Mutating an antibody Fv against a coenzyme F420-dependent NADP oxidoreductase

The surface this antibody covers is made of two helical stretches, the edge of a strand and the loops around them. It is rich in acidic side chains, with arginines and an exposed tryptophan among them. The target is the coenzyme F420-dependent NADP oxidoreductase of Actinomycetes, possibly just one domain of it. Every structure and outcome here comes from computer prediction, and none from a lab measurement.

Target sequence: MEAALSSVVGIEGKTVLDATNLYGGTKPPAGFASNAEYVRSVTGGPTAKTFNANFASLFDRVPDARVWPSNLWSGDDQAKDVVERLSLDAGYEAIRLGQLTAASIQEGLAGVLFGIAQSGLGEFVYRMAPPEQL

Starting design: VH: QVQLQQPGSELVRPGASVKLSCKASGYTFTYRNMHWVKQRPGQGLEWIGNIAPKNGETNYNEKFKRKATLTVDTSSNTAYMELSSLTSEDSAVYFCTVTRIIYWGQGTSVTVSS VL: DVVMTQTPLSLPVSLGDQASISCRSSQSLDDPEARSLFHWYLQKPGQSPKLLIYKVTKRVSGVPDRFSGSGSGTDFTLKISRVEAEDLGVYFCSQPFDDQYTFGGGTKLEIK

Modelled complex:
Amino acid sequence: MEAALSSVVGIEGKTVLDATNLYGGTKPPAGFASNAEYVRSVTGGPTAKTFNANFASLFDRVPDARVWPSNLWSGDDQAKDVVERLSLDAGYEAIRLGQLTAASIQEGLAGVLFGIAQSGLGEFVYRMAPPEQL
Amino acid sequence: QVQLQQPGSELVRPGASVKLSCKASGYTFTYRNMHWVKQRPGQGLEWIGNIAPKNGETNYNEKFKRKATLTVDTSSNTAYMELSSLTSEDSAVYFCTVTRIIYWGQGTSVTVSS
Amino acid sequence: DVVMTQTPLSLPVSLGDQASISCRSSQSLDDPEARSLFHWYLQKPGQSPKLLIYKVTKRVSGVPDRFSGSGSGTDFTLKISRVEAEDLGVYFCSQPFDDQYTFGGGTKLEIK
């Protein structure tokens, strides 16, 4: 984590999107509940956790999907427009989980995604919507 | 950032053919279908068809099936549409577009004139 | 054949007016898959169409909140609460049908 962030010098004050996960029982840097909150402490600008809960190998297949899969995000209000624009560009609908303090829960979803994929489904997309929109 | 680059204009004679290009950048070319859309001056938009670059499969609006031929060159990230047997009714702006018709090129103005 | 009937074809306004543009489909779009591909575009003079509203009601980031989309079934509406000069141009609706796309005929929003 810390080594990856040192390579992004020059983005201070800009909106930062953190797509990292907590693989293999790894923990966020000491003093932070999430990787995303650590990233904000380093960059100083609006921050969101997003794109961490979708398989990157599918990003180039989703734009032609008949139904828009969901892309979860947690973050500062000021990050909303960037997240929504980039989600749309990638063929996803952005679905907000909460403020940046929800990033710890969202980072934990990696285990759920990998467990489902390994249990026979393979890599997948998902849709979170009210029942009448399914 | 998705970008689709098209030539600005083409002047062609009736009865001839023209091959329009659309060069893509900012995404993996083979994983998004390329769509083509016609707009005659002062008129609406007509979907012509699409092509899947990964295997060359096409789907055409029946109105254009004998008019347009869609191809791709994956080595140059370029999609092509050939319009045949041109008449004055083919004079229009032709757009390429990707990602569920979200991103559009700037269009090529085709003028069919004797 | 699915037909998208867009009205009016020309909508002259004064700046600050409210504007309303209608698209009517010959077939119902209550299927969530069809609604997810129902969009509104604005084409300014000399430009390509730009996505304005997607999935019937959702504004693209950066689109002012004076734009709103609504509708269900066969009837869909785009409203502009206070027209500004930058809103002038031709508006189109679109929807999928049988793996193809159909567009409305366009509405030219122009100054009286």

Numbering runs sequentially along each chain, not by an antibody scheme. Antibody residues are marked heavy-chain or light-chain, and all others are the target's. At the start, the heavy-chain loops cover D60 through A65 and reach L88 and D89. The light chain covers R66, V67, E93, Q133 and L134, and both chains touch W68. Each design is made from, and compared with, the best so far, called the working design.

Design 1. For binding to the target, heavy-chain R100→K is predicted to be harmful. The arginine, in CDR-H3, hydrogen-bonds to the backbone of V62, P63, A65 and G91 and rests against P63 and W68. With lysine, the antibody has no reliable placement. Lysine keeps the charge but lacks the broad guanidinium group that can reach several carbonyls at once, which may matter in this background. The starting sequence remains the working design.

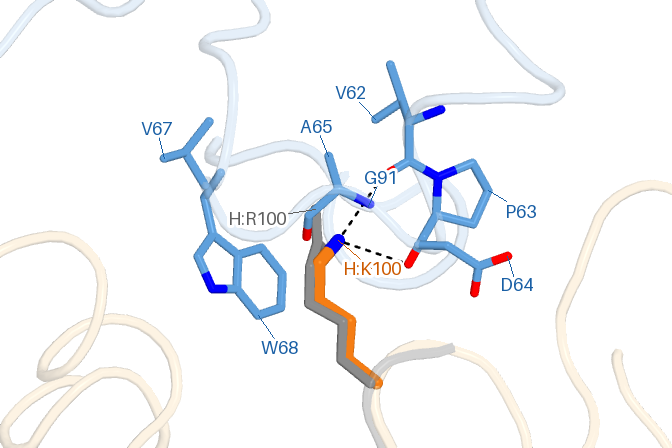
Heavy-chain R100→K beside target V62, P63, A65, W68 and G91, with the old side chain gray, the new one orange and the target's residues blue. Only one of the repeated predictions is pictured each time, with dashes for its possible hydrogen bonds; only those that persist from model to model count as bonds in the text.

Design 2. My guess from the modelling is that heavy-chain N33→K with light-chain S61→F strengthens binding. In CDR-H1, the lysine keeps the asparagine's backbone hydrogen bond and packing with D64. It brings positive charge to an acidic patch, though no salt bridge appears. In CDR-L2, the serine only grazes D81, E84 and R85, whereas phenylalanine lies against D81 and R85. Either mutation could be responsible, and both enter the working design.

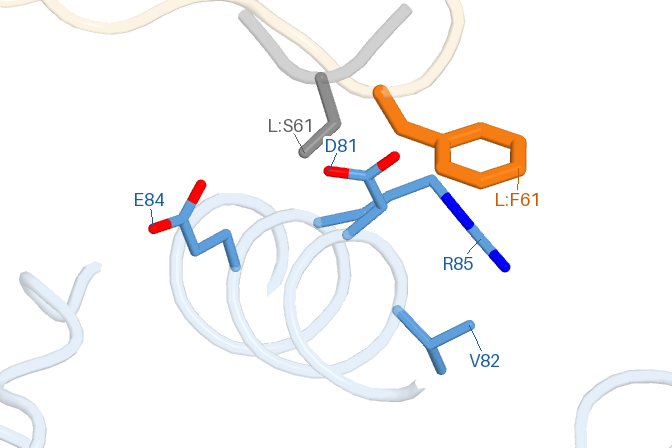
Light-chain S61→F beside target D81, E84 and R85.

Design 3. Heavy-chain T99→A and Y103→F with light-chain E33→Y and H39→A, versus the working design: the variant is predicted to bind far more weakly. No dependable pose emerges. Heavy-chain T99 hardly touches P63, but the other mutations remove more. Phenylalanine lacks the hydroxyl that heavy-chain Y103 offers D89, tyrosine cannot replace the salt bridge from light-chain E33 to R66, and alanine lacks the ring that light-chain H39 sets against W68. These losses may add up. None of the mutations is kept.

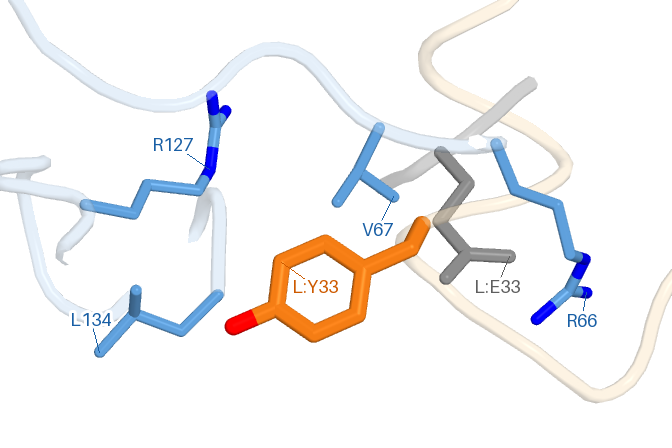
Light-chain E33→Y beside target R66 and V67.

Design 4. Binding with heavy-chain Y31→D and R100→K plus light-chain Y54→W and P96→G is predicted to improve. The tryptophan, a framework residue, keeps the tyrosine's contacts with W68 and L88 and extends to E93. Heavy-chain K100 still touches W68, but of the arginine's backbone partners it keeps only A65. Heavy-chain D31 lies against D60 as the tyrosine did, now with like charges close together. Light-chain position 96, in CDR-L3, has no steady contact before or after, and light-chain E33 shifts its packing from V67 to R66. Lysine at heavy-chain 100 was unfavorable alone, so its new company presumably compensates, perhaps through the larger ring or a more flexible CDR-L3. All four are carried forward.

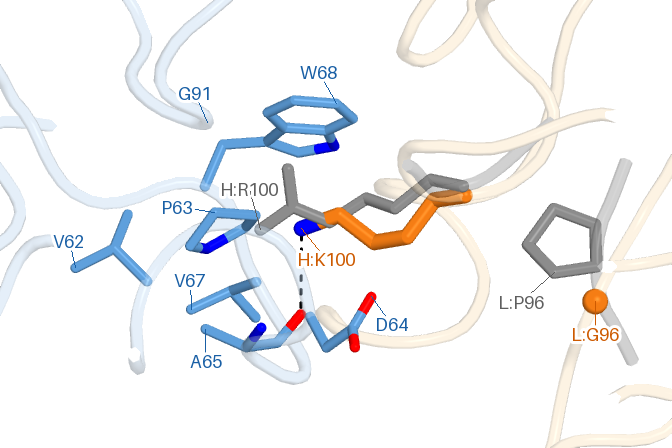
Heavy-chain R100→K and light-chain P96→G, with target V62, P63, A65, W68 and G91.

Design 5. Heavy-chain D31→N, K33→N and N55→D together are predicted to weaken binding. Heavy-chain N31 replaces the like-charge pairing with a hydrogen bond to D60, which looks helpful. Position 33 keeps its contacts with D64, and position 55, in CDR-H2, makes no lasting contact either way. The contacts therefore do not explain the result. One possibility is that losing a lysine and moving an acid to CDR-H2 suits this acidic surface poorly. The working design stands.

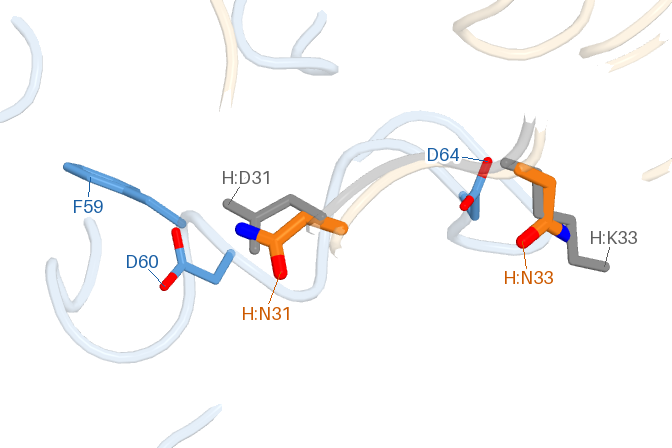
Heavy-chain D31→N and K33→N beside target D60 and D64.

Design 6. Assessed for binding to the target, the variant with heavy-chain T99→E and light-chain E33→G and F61→M is expected to bind less strongly than the working design. Where threonine only brushes the target, heavy-chain E99 presses on W68 and D89 and hydrogen-bonds to the G91 backbone. However, it brings an acid up to D89, and heavy-chain Y103 loses its hydrogen bond to that residue's backbone. Light-chain G33 gives up the packing on R66, while light-chain M61 covers D81 and R85 as phenylalanine does. The losses appear to outweigh the new contacts, and the mutations are dropped.

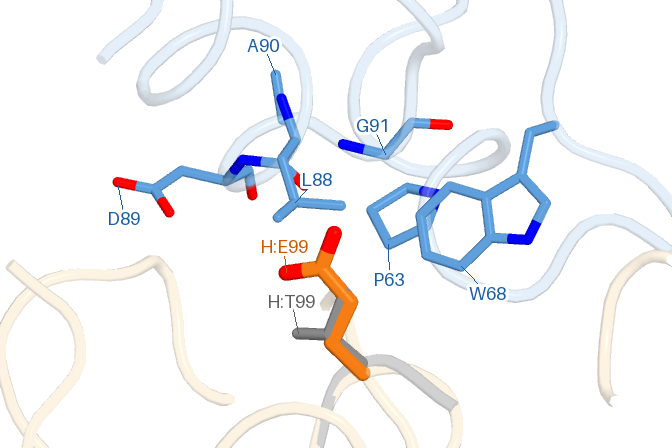
Heavy-chain T99→E beside target W68, D89 and G91.

Design 7. For binding to the target, light-chain S36→D is computed to be beneficial. The serine, in CDR-L1, hydrogen-bonds to W68 through its backbone. Aspartate keeps that bond, adds one to the backbone of W68, packs against V67 and W68, and forms a salt bridge with R127. Light-chain K55 also gains packing on E93. Because K55 sits close to the like-charged R127, a carboxylate here plausibly eases that repulsion as well. This single mutation joins the working design.

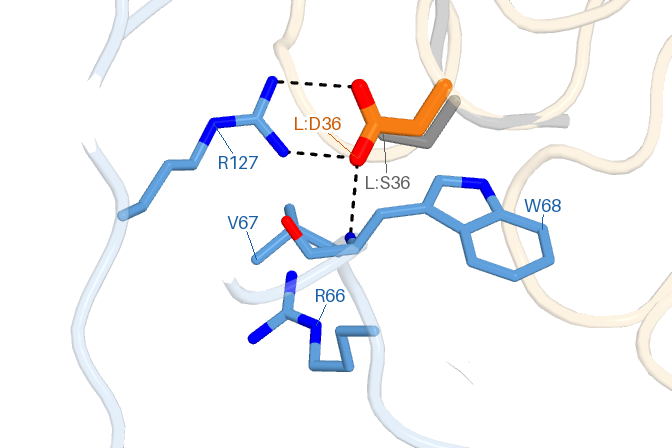
Light-chain S36→D beside target V67, W68 and R127.

Design 8. My reading of the prediction is that heavy-chain K100→S with light-chain D36→T weakens binding greatly. The complex no longer settles into a trustworthy arrangement. Serine is probably too short to reach the A65 backbone and lie along W68 as lysine does, and threonine has no charge to pair with R127. Both mutations alter residues that touch W68, and their effects cannot be separated. Neither is kept.

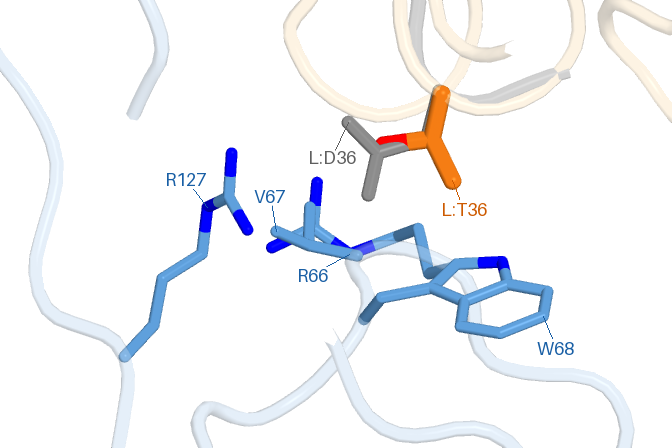
Light-chain D36→T beside target V67, W68 and R127.

Design 9. Heavy-chain D31→E, R32→G and I102→M, set against the working design: the variant is expected to bind much more weakly. Its position on the target is uncertain. In the working design, heavy-chain R32 rests on P63 and hydrogen-bonds to the D89 backbone, linking the helical stretches, and glycine has no side chain to span them. Methionine replaces a branched residue fitted against W68 and L88 with a more flexible one, and glutamate retains the negative charge near D60. Losing the arginine is a plausible cause, though it is not tested alone. The working design is unchanged.

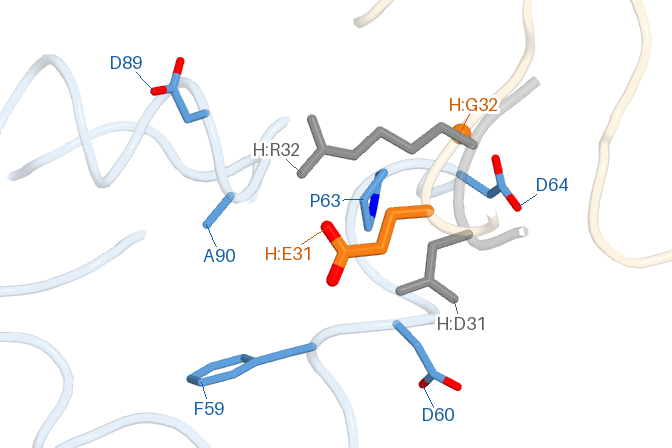
Heavy-chain D31→E and R32→G beside target D60, P63 and D89.

Design 10. Binding with heavy-chain D31→V and K54→Y and light-chain P32→R is predicted to worsen sharply. Valine still lies against D60, without the charge conflict. In CDR-H2, the lysine's faint contact with D60 disappears with tyrosine. In CDR-L1, arginine keeps the proline's contact with L134 but loses Q133. These modest changes hardly account for so large a drop, although a positive charge may be unwelcome on a side of the site that holds R66 and R127. All three are discarded.

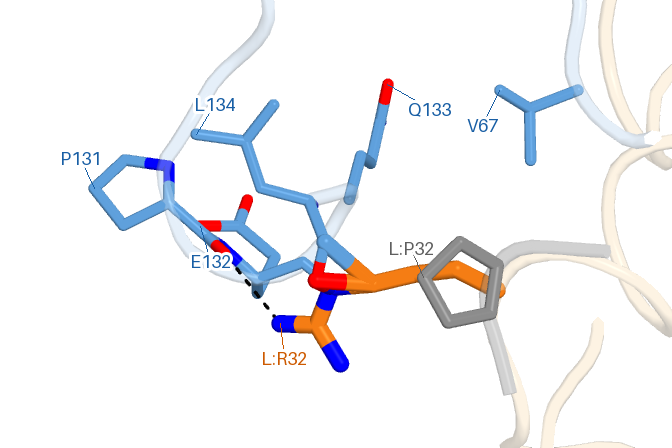
Light-chain P32→R beside target Q133 and L134.

Design 11. Heavy-chain D31→N and R32→I with light-chain W54→S and K55→I are modelled as weakening binding severely. No credible pose remains. Serine removes the ring that covers W68, L88 and E93, and isoleucine cannot reproduce the salt bridge from light-chain K55 to E93. Heavy-chain I32 likewise lacks the arginine's hydrogen-bonding tip for the D89 backbone. Any relief of like charges near D60 and R127 seems too little to compensate. The working design stays.

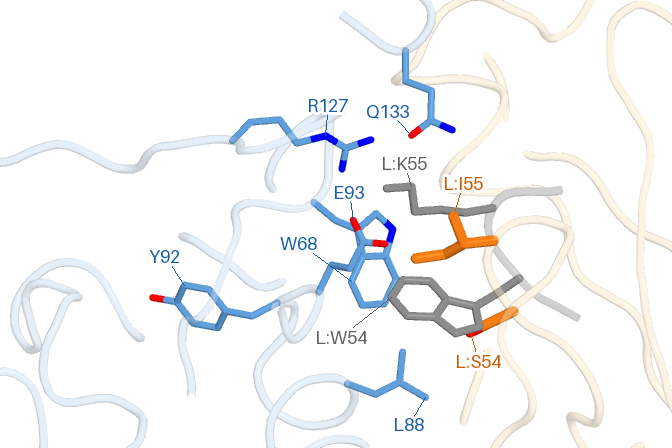
Light-chain K55→I and W54→S beside target W68, L88, E93 and R127.

Design 12. Judged on binding to the target, the variant with heavy-chain T99→N and K100→M is predicted to bind far less strongly than the working design. It cannot be placed with confidence. The threonine makes only glancing contact with P63, W68 and L88, though it may help shape CDR-H3. Methionine approaches lysine in length but has no amine to donate to the A65 backbone, which suggests that length alone is insufficient here. Neither mutation goes forward.

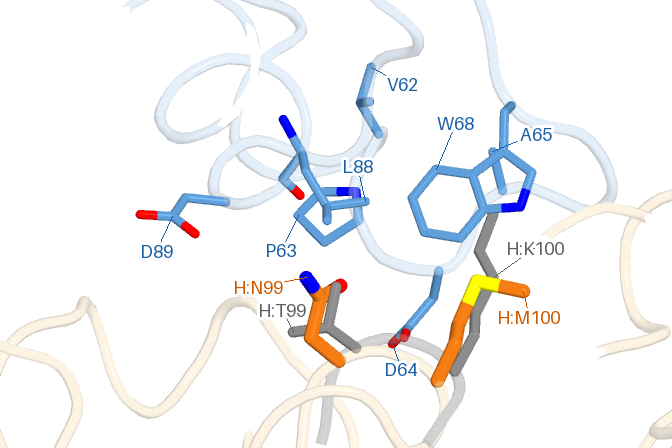
Heavy-chain K100→M and T99→N, laid onto the earlier design's pose, beside target P63, A65, W68 and L88.

Design 13. For binding to the target, light-chain F61→D is predicted to be essentially inconsequential. Phenylalanine at this point packs only against R85. Aspartate keeps that contact and adds a salt bridge to it, but also comes close to the like-charged D81. Attraction and repulsion may roughly cancel. The working design retains phenylalanine.

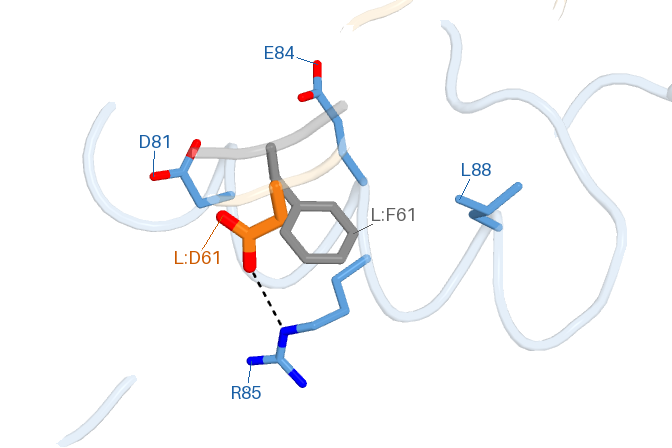
Light-chain F61→D beside target D81 and R85.

Design 14. My expectation from the modelling is that heavy-chain Y103→Q with light-chain P32→V and F61→S strengthens binding. Glutamine keeps a hydrogen bond to D89, while giving up the tyrosine's packing and its bond to that residue's backbone. Valine stays on L134 and trades Q133 for V67, a good hydrophobic match. Serine leaves R85 and settles against D81, hydrogen-bonding to its side chain and backbone. The same serine hardly reached the target at the start, so its contacts appear to depend on the surrounding mutations. The credit cannot be divided, and all three are kept.

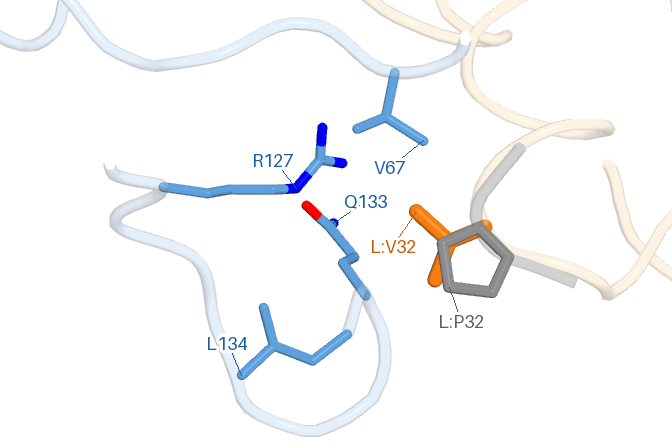
Light-chain P32→V beside target V67, Q133 and L134.

Design 14 is the best overall, with a confidently modelled interface and far better predicted binding than the start. It carries heavy-chain Y31→D, N33→K, R100→K and Y103→Q, and light-chain P32→V, S36→D, Y54→W and P96→G.

Final design: VH: QVQLQQPGSELVRPGASVKLSCKASGYTFTDRKMHWVKQRPGQGLEWIGNIAPKNGETNYNEKFKRKATLTVDTSSNTAYMELSSLTSEDSAVYFCTVTKIIQWGQGTSVTVSS VL: DVVMTQTPLSLPVSLGDQASISCRSSQSLDDVEARDLFHWYLQKPGQSPKLLIWKVTKRVSGVPDRFSGSGSGTDFTLKISRVEAEDLGVYFCSQGFDDQYTFGGGTKLEIK

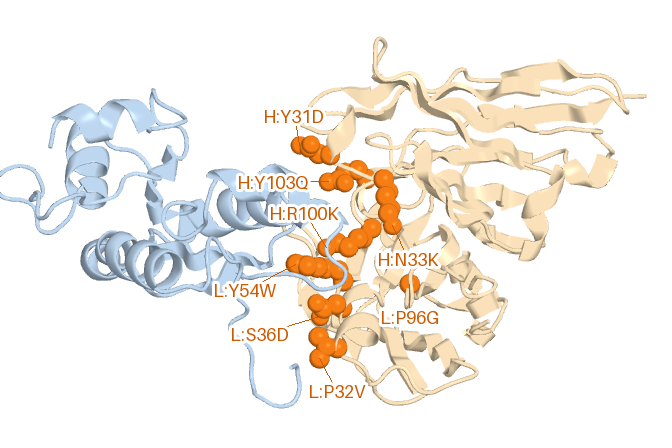
The whole final complex, with the target pale blue, the antibody pale orange and the side chains that differ from the start as orange spheres.

The predictions favor a binder that surrounds W68 and the neighboring L88 with hydrophobic surface, here from heavy-chain I102 and light-chain W54. Heavy-chain 100 appears to need a long, basic hydrogen-bond donor for the backbone around A65: arginine, or lysine in a supportive background. The favored design also has arginine at heavy-chain 32 between P63 and D89, lysine at heavy-chain 33 by D64, a hydrogen-bonding side chain at heavy-chain 103 for D89, and a small hydrophobic one at light-chain 32 for V67 and L134.

Charges are favored where they meet a local partner. The clearest case, supported by a single mutation, is aspartate at light-chain 36 facing R127. Light-chain E33 and D99 pair with R66, which also hydrogen-bonds to light-chain Y101 and the backbone of light-chain G96, while light-chain K55 and K58 pair with E93. Light-chain 61 is more tolerant, and an acid there brings no net predicted gain. The predictions argue against stripping the basic side chains from heavy-chain 32 and 100, thinning the cover on W68, or removing the charged partners of R66, R127 and E93, although these warnings rest on mutations made in combination.